# Mutating a minibinder against 6,7-dimethyl-8-ribityllumazine synthase

The target is 6,7-dimethyl-8-ribityllumazine synthase from Alphaproteobacteria.

Target sequence: MKFLIVVSDYYKGISSGLLSGASDVLNSKKIEFDTLLVPGAFEIPLAISCKIKANKGIYDGYIALGCIIKGQTYHFELISNESIRAISSLMLKHSLPIGYGIITCYNMDEAKERSGKNNKNKGAEAAIACVNMQKICRNINLISS

Starting binder sequence: GREEQQLKQLKQQDERIFQRVQQADRRVDQLILEVQQSGGGDRPRLRAELRRAQRRLRRLERRHERVARRIRRAMREIRRARRQ

This is the structural model for those sequences.
């Protein structure tokens, strides 16, 4: 079992925390993974789509890590909604689990809380969900022949 | 036939063992998060609990894989018989 973590490094401290949380989960479960850096959260769905096509059958799941912090405009809601919509579309189109760890925060303090060494680390939660859904989908495929 | 009945029984075994795998996996997940949250005093005990849970999960996963191999074999034999 091998996963790809696609992480935006726009907020380097936050991204490092999310990546650490996800990596700790995968290492604790002895799951191999690669990491791909992208400039921002908006670039994550395309990077995953390209990797699905280029690396057919190599990755059993994907983990999207990033951070979107609210500004004074409506860009926050638009980017946040389109990020989850694009990731959901890839999951359904390819029947592949994608752990969603793109956090949407009103300020940096929320982002730090959700990317820290605690039980609220969204990178860890995204990795857990991705692993669990991969196992569920694999078992469905095993018994549905 | 007898082959189809064996496959049905194997799928039932898979459902039972997979439920146990899922429960063991959730316990491991819980402990991973508790270790990440833990302070110095509790961390060694929580890590020991995590290692025990990981060993149990690996044992259950090996059992599940044995059942999965039998399912794949039974499906191949049924398909071979249907082509003859």
């Amino acid at each position: 079992m091998k996963f790809l973590i696609v992480v935006s490094d726009y907020y380097k401290g936050i991204s490092s925390g999310l990546l650490s949380g996800a990596s700790d989960v995968l290492n604790s479960k002895k799951i191999e993974f690669d990491t791909l850096l992208v400039p921002g959260a908006f670039e994550i769905p395309l990077a995953i789509s390209c990797k699905i096509k280029a690396n057919k059958g190599i990755y059993d799941g994907y983990i999207a890590l990033g951070c979107i912090i609210k500004g004074q405009t409506y860009h926050f809601e638009l980017i946040s909604n389109e990020s989850i919509r694009a990731i959901s579309s890839l999951m359904l189109k390819h029947s592949l689990p994608i752990g969603y760890g793109i956090i949407t925060c009103y300020n940096m303090d929320e982002a730090k809380e959700r990317s820290g060494k605690n039980n609220k680390n969204k990178g860890a939660e995204a990795a857990i969900a991705c692993v669990n859904m991969q196992k569920i989908c694999r078992n469905i495929n095993l018994i549905s022949s | 036939g007898r082959e189809e009945q064996q496959l049905k029984q194997l799928k039932q075994q898979d459902e039972r063992i997979f439920q146990r795998v899922q429960q063991a996996d959730r316990r491991v997940d819980q402990l991973i998060l508790e270790v990440q949250q833990s302070g110095g005093g509790d961390r060694p005990r929580l890590r020991a609990e995590l290692r025990r849970a990981q060993r149990r999960l690996r044992r259950l996963e090996r059992r599940h894989e044995r059942v999965a191999r039998r399912i794949r074999r039974a499906m191949r034999e049924i398909r071979r018989a249907r082509r003859q």

All structures and binding outcomes described here are computer predictions, not measurements.

## p.Glu15Met

Glu15, in the binder's first helix, only grazes target Ile143. The mutation is predicted to be neutral and is not kept. Methionine finds no lasting contact, suggesting that this position contributes little.

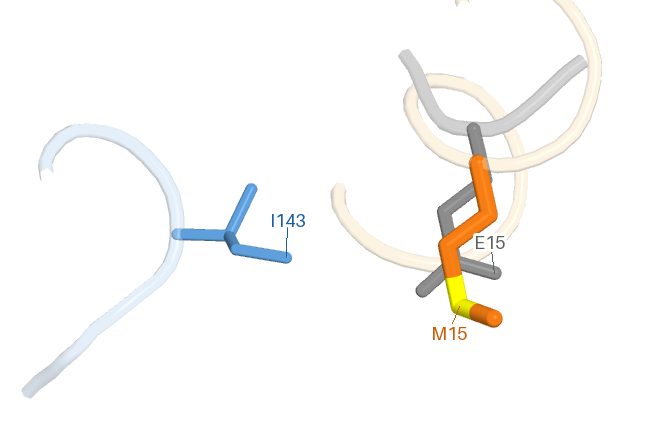
p.Glu15Met near target Ile143, with the old side chain gray, the new one orange and target residues blue. Here and below, any dashes link polar atoms that lie close in one sampled model; the text goes by what most predictions agree on, which may be fewer bonds.

## p.Phe18Asn, p.Gln54Pro and p.Arg58Trp

Binder Phe18 rests against target Lys135, Ile136 and Asn139. In the second helix, Gln54 hydrogen-bonds to the backbone of target Ser28, and Arg58 lies near the like-charged target Lys30. This candidate is predicted to weaken binding greatly and is discarded. It has no reliable placement on the target. Losing the aromatic ring or putting proline into a helix could each be responsible.

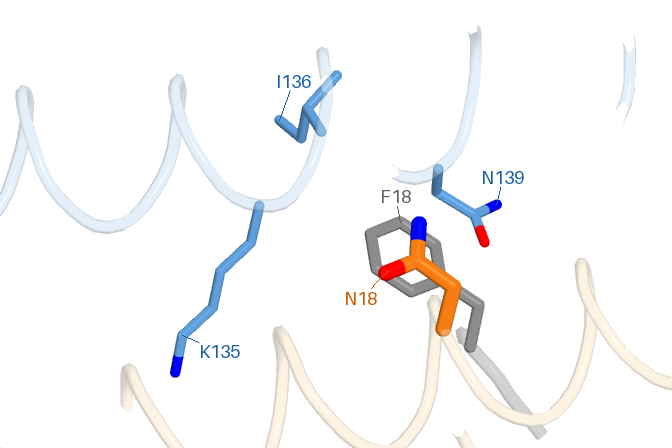
p.Phe18Asn overlaid on the earlier pose, beside target Lys135, Ile136 and Asn139.

## p.Asp29Ala, p.Gln37Glu and p.Gln54Ala

Binder Asp29 forms a salt bridge with target Lys29, touches Ile128 and hydrogen-bonds to Asn132. Binder Gln37 lies against target Asn118 and Asn119, while Gln54 bonds to target Ser28. The combination is predicted to be strongly deleterious and is dropped. Its binding geometry is uncertain, perhaps because the alanines cannot supply the polar interactions they replace.

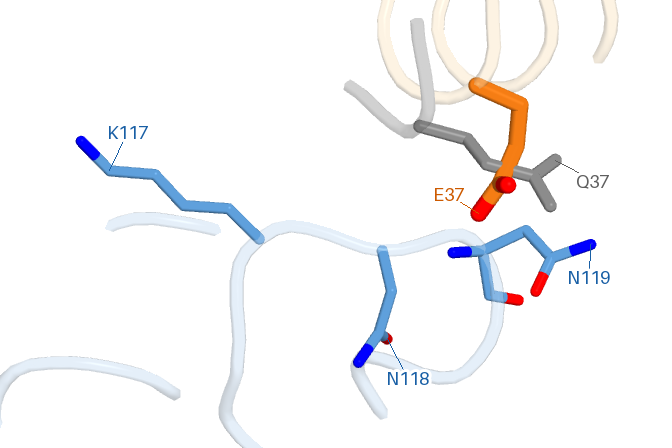
p.Gln37Glu overlaid on the earlier pose, beside target Lys117, Asn118 and Asn119.

## p.Gln36Met

Binder Gln36 sits loosely among target Gly21, Asp24, Lys117, Asn118 and Ala124. Methionine here is predicted to strengthen binding, and this candidate becomes the best design so far. The new side chain settles against target Lys117, Asn118 and Ala124. Being flexible and nonpolar, it probably fits this surface without the cost of stripping water from an amide.

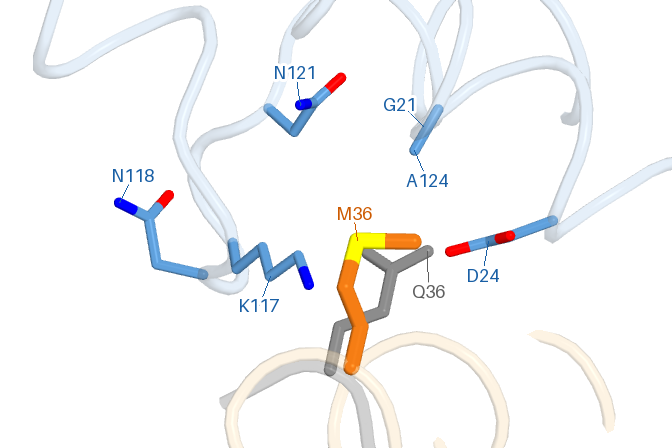
p.Gln36Met among target Gly21, Asp24, Lys117, Asn118, Asn121 and Ala124.

## p.Lys11Ile, p.Asp14Asn and p.Arg72Asn

Binder Lys11 leans on target Ile143 and hydrogen-bonds to its backbone and to Ser145. Binder Asp14 bonds to target Asn139 and touches Ile143, and Arg72 contacts target Leu142. Together the mutations are predicted to weaken binding, so none is retained.

Ile11 still touches target Ile143 but cannot form lysine's hydrogen bonds. Asn14 keeps only the bond to target Asn139, Asn72 scarcely reaches Leu142, and binder Met75 loses contact with Ile143. The grip on the target's C-terminal end seems to loosen.

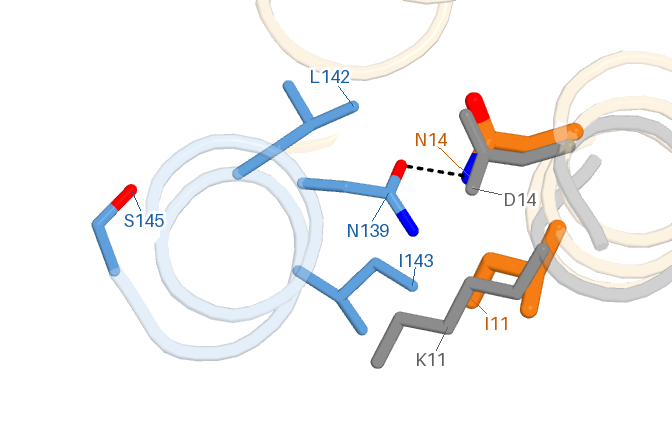
p.Asp14Asn and p.Lys11Ile beside target Asn139, Leu142, Ile143 and Ser145.

## p.Gln19Ala

Binder Gln19 has no persistent contact with the target. Predicted binding is essentially unchanged by the mutation, which is not kept. Alanine makes no contact either, as expected for a position outside the interface.

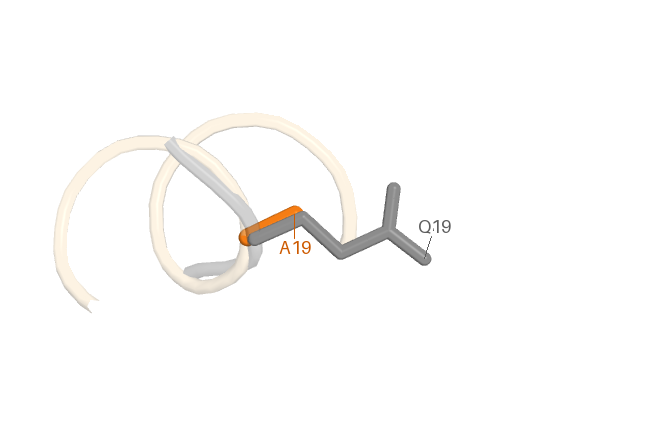
p.Gln19Ala, with no target residue near enough to draw.

## p.Lys11Ser, p.Phe18Leu and p.Gln54His

Binder Lys11 holds target Ile143 and Ser145, Phe18 covers Lys135, Ile136 and Asn139, and Gln54 bonds to Ser28. The predicted effect is a large loss of binding, and the candidate is set aside.

Ser11 loses its hold and Leu18 merely brushes target Asn139. Binder Asp14 and Ile71 also lose their contacts. His54 keeps the backbone bond, adds another to target Ser28 and touches Lys29, while binder Arg72 gains a bond to the backbone of target Leu142. The smaller side chains at 11 and 18 are therefore the likelier culprits.

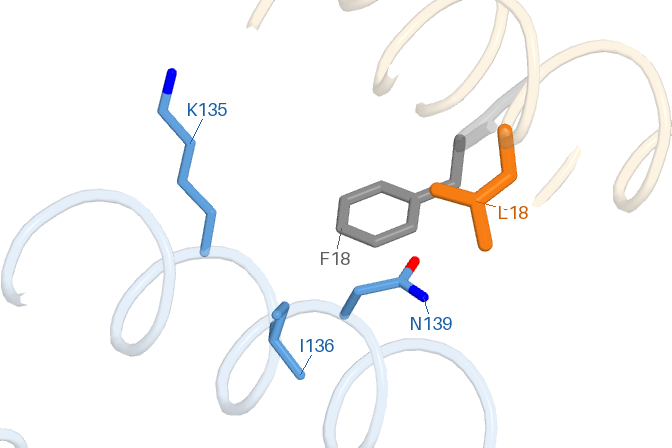
p.Phe18Leu beside target Lys135, Ile136 and Asn139.

## p.Phe18Met, p.Asp29Glu and p.Gln54Lys

These mutations replace the binder's ring against target Lys135, Ile136 and Asn139, its acid beside Lys29, Ile128 and Asn132, and its amide at Ser28. They are predicted to weaken binding sharply and are rejected. No dependable pose emerges. Shape and reach may matter even when hydrophobicity or charge is preserved, although Lys54 could also be repelled by nearby target lysines.

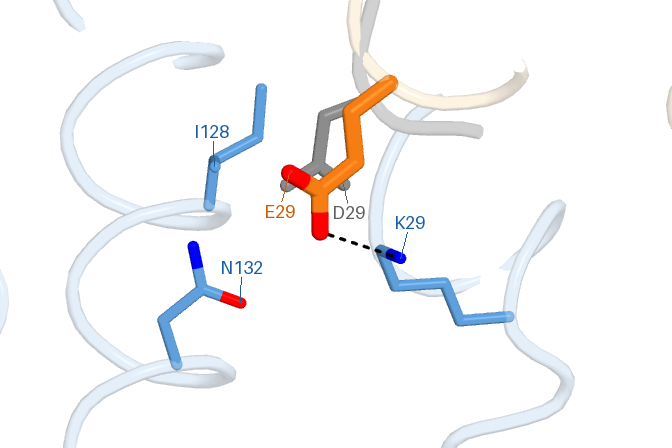
p.Asp29Glu beside target Lys29, Ile128 and Asn132.

## p.Phe18Tyr, p.Gln54Glu and p.Arg72Ser

Binder Phe18 spans target Lys135, Ile136 and Asn139, Gln54 bonds to the Ser28 backbone, and Arg72 touches Leu142. This candidate is predicted to be highly deleterious and goes no further.

Tyr18 retains only target Asn139, Glu54 bonds to Ser28 but no longer through the backbone, and Ser72 skims Leu142 and Ser144. Binder His64 gains packing against target Asn139, but Lys11 lets go of Ile143 and Asp14 loses its hydrogen bond. Tyrosine's hydroxyl may shift the first helix, though its effect is not isolated.

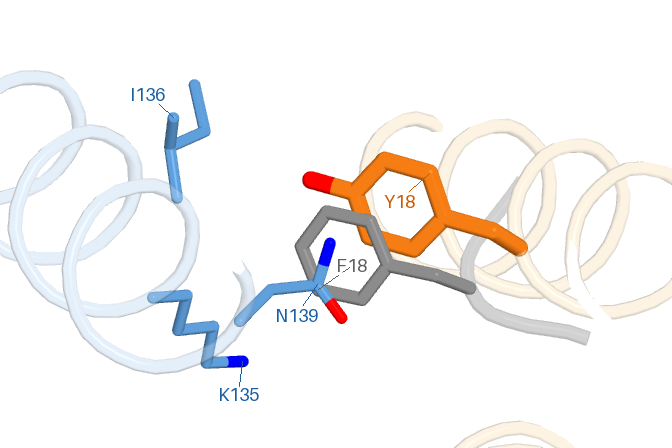
p.Phe18Tyr beside target Lys135, Ile136 and Asn139.

## p.Asp14Asn

Binder Asp14 hydrogen-bonds to target Asn139 and touches Ile143. On its own, the mutation is predicted to be neutral, and it is not adopted. Asparagine preserves the hydrogen bond without the Ile143 contact, so the charge appears dispensable. The earlier loss with p.Lys11Ile and p.Arg72Asn probably owes more to those mutations.

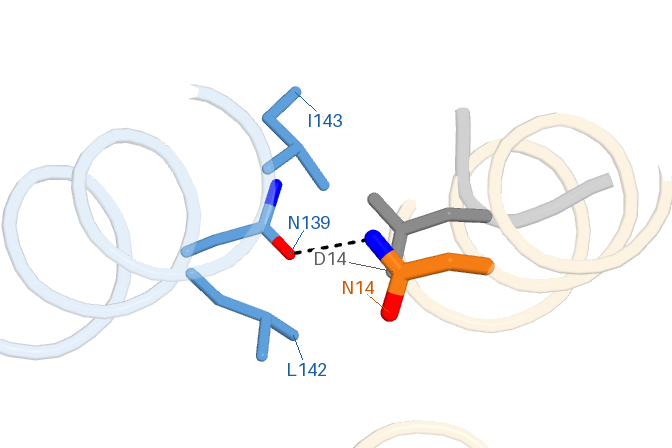
p.Asp14Asn beside target Asn139, Leu142 and Ile143.

## p.Asp14Glu, p.Gln54Leu and p.Glu61Pro

Binder Asp14 and Gln54 bond to target Asn139 and Ser28, respectively, and Glu61 forms a salt bridge with target Lys135. Binding is predicted to weaken severely, and the mutations are discarded. The binder cannot be placed with confidence. Proline removes the salt bridge and may distort the second helix, while leucine offers no side-chain hydrogen bond.

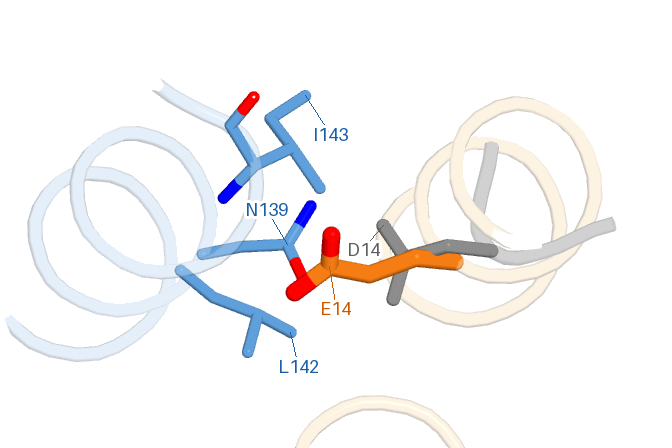
p.Asp14Glu overlaid on the earlier pose, beside target Asn139, Leu142 and Ile143.

## p.Asp25Glu, p.Gln37Gly and p.Met75Val

Binder Asp25 bridges target Lys29 and Lys135. Binder Gln37 touches target Asn118 and Asn119, hydrogen-bonding to the latter, and Met75 contacts target Ile143. The combination is predicted to be beneficial, and all three mutations enter the best design so far.

Glu25 keeps both salt bridges and also lies along target Lys135. Gly37 and Val75 make only glancing contacts. Elsewhere, binder Gln54 gains another bond to target Ser28, and Met36 leaves target Lys117. Glutamate's longer reach and greater helix propensity could explain the gain, but no mutation can be credited individually.

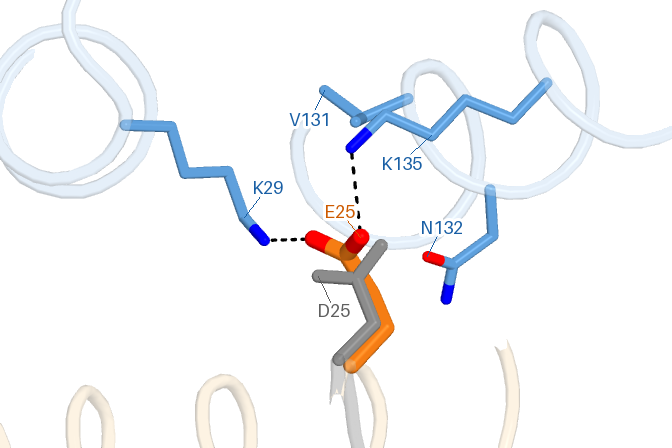
p.Asp25Glu beside target Lys29, Val131, Asn132 and Lys135.

## p.Glu25Lys

Binder Glu25 pairs with target Lys29 and Lys135. Reversing its charge is predicted to weaken binding drastically, so glutamate stays. The candidate has no convincing pose, most likely because attraction to the lysines becomes repulsion.

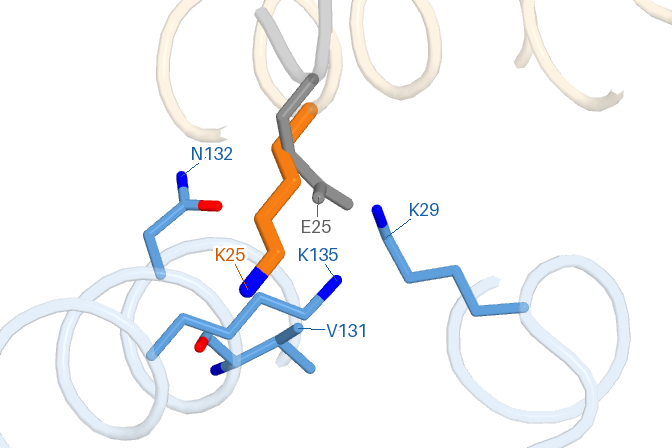
p.Glu25Lys overlaid on the earlier pose, beside target Lys29, Val131, Asn132 and Lys135.

## p.Asp14Asn, p.Arg58Asp and p.Glu61Asp

Binder Asp14 contacts target Asn139 and Ile143, Arg58 now has no stable partner, and Glu61 pairs with target Lys135. These mutations are predicted to be neutral overall and are not carried forward. Asn14 keeps the hydrogen bond, Asp58 remains unengaged and Asp61 maintains the salt bridge, suggesting that either acid serves at 61.

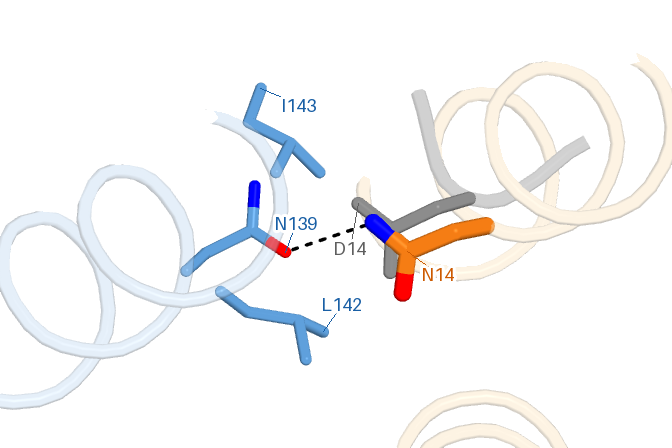
p.Asp14Asn beside target Asn139, Leu142 and Ile143.

## p.Ile32Leu

Binder Ile32 rests on target Ser28 and Lys29. The mutation makes little predicted difference to binding, and isoleucine remains. Leucine touches only Ser28, so this site seems to tolerate some change in hydrophobic shape.

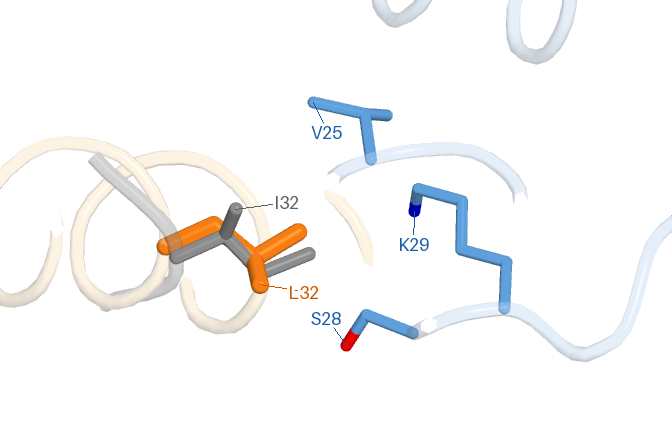
p.Ile32Leu beside target Val25, Ser28 and Lys29.

## p.Asp29Leu, p.Gly37Ala and p.Arg79Gly

Binder Asp29 engages target Lys29, Ile128 and Asn132. Binder Gly37 lies lightly against the target loop from Lys117 to Asn119, and Arg79 just reaches target Ser145. A strongly deleterious effect is predicted, and the candidate is dropped. Its position on the target is unresolved. Losing the salt bridge and hydrogen bond of Asp29 is a plausible cause, though the other mutations may contribute.

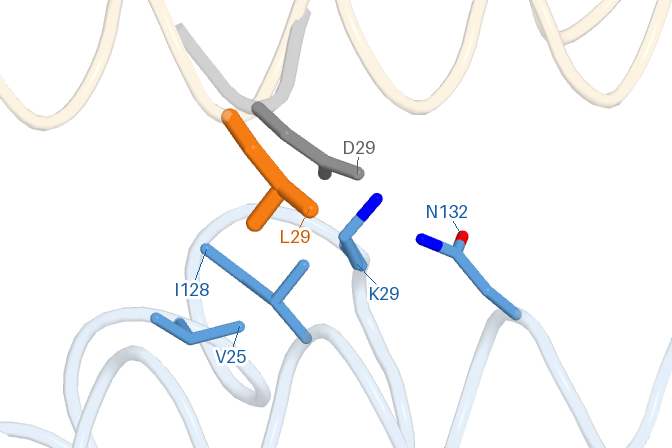
p.Asp29Leu overlaid on the earlier pose, beside target Val25, Lys29, Ile128 and Asn132.

## p.Lys11Glu

Binder Lys11 lies against target Ile143 and hydrogen-bonds to its backbone. Glutamate is predicted to weaken binding and is not kept. It still touches Ile143, but the hydrogen bond disappears, as does binder Asp14's contact with that residue. Like isoleucine and serine before it, glutamate fails to reproduce the bond, which probably needs a long side chain ending in a donor.

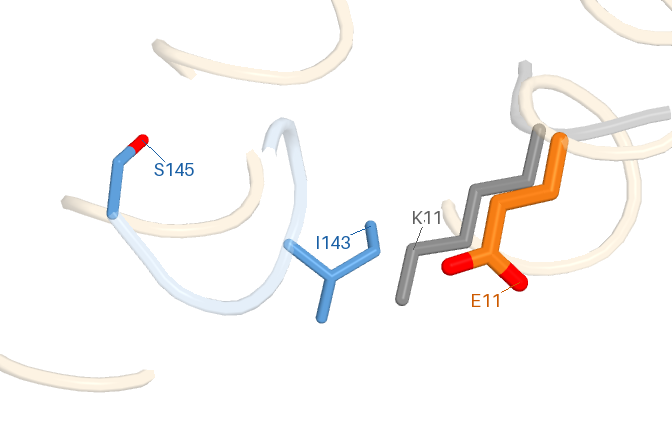
p.Lys11Glu beside target Ile143 and Ser145.

## The final design

The best design overall carries p.Asp25Glu, p.Gln36Met, p.Gln37Gly and p.Met75Val. It is predicted to bind much more strongly than the starting binder, with a confidently modelled interface.

Final binder sequence: GREEQQLKQLKQQDERIFQRVQQAERRVDQLILEVMGSGGGDRPRLRAELRRAQRRLRRLERRHERVARRIRRAVREIRRARRQ

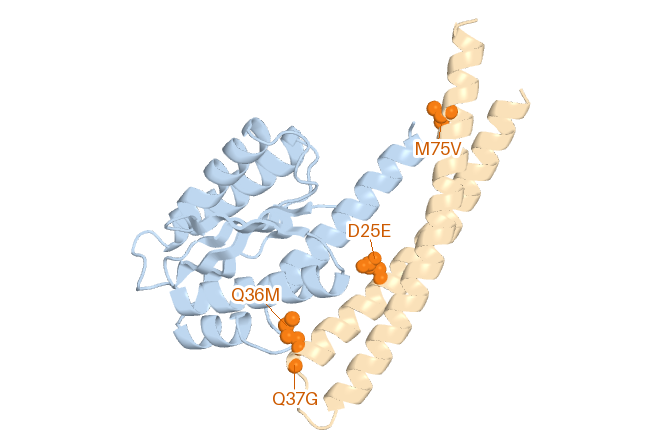
The final complex, with the target pale blue, the binder pale orange and side chains that differ from the start as orange spheres.

## What the target wants from a binder

The predictions favor acidic side chains facing target Lys29 and Lys135: binder Glu25 between them, Asp29 beside Lys29, and either acid at 61 beside Lys135.

They also favor close nonpolar contacts. Binder Met36, the only individually isolated gain, finishes against target Gly21, Asn118, Asn121 and Ala124. Binder Phe18 covers target Lys135, Ile136 and Asn139. Isoleucine or leucine at binder position 32 meets target Ser28, Leu33 meets Asn119 and Ile128, and Ala68 and Ile71 meet Leu142.

Hydrogen bonds complete the modelled interface, from binder Lys11 to the target Ile143 backbone, from Asp14 (or asparagine) and His64 to target Asn139, and from Gln54 to target Ser28.

The predictions argue most directly against lysine at binder position 25 and glutamate at 11. Every candidate that alters Phe18, Asp29 or Gln54 is predicted to bind far more weakly, as are those with a helical proline, but these mutations always come with others, so their separate costs are unknown. The substitutions tried at binder positions 15 and 19 are predicted to offer nothing.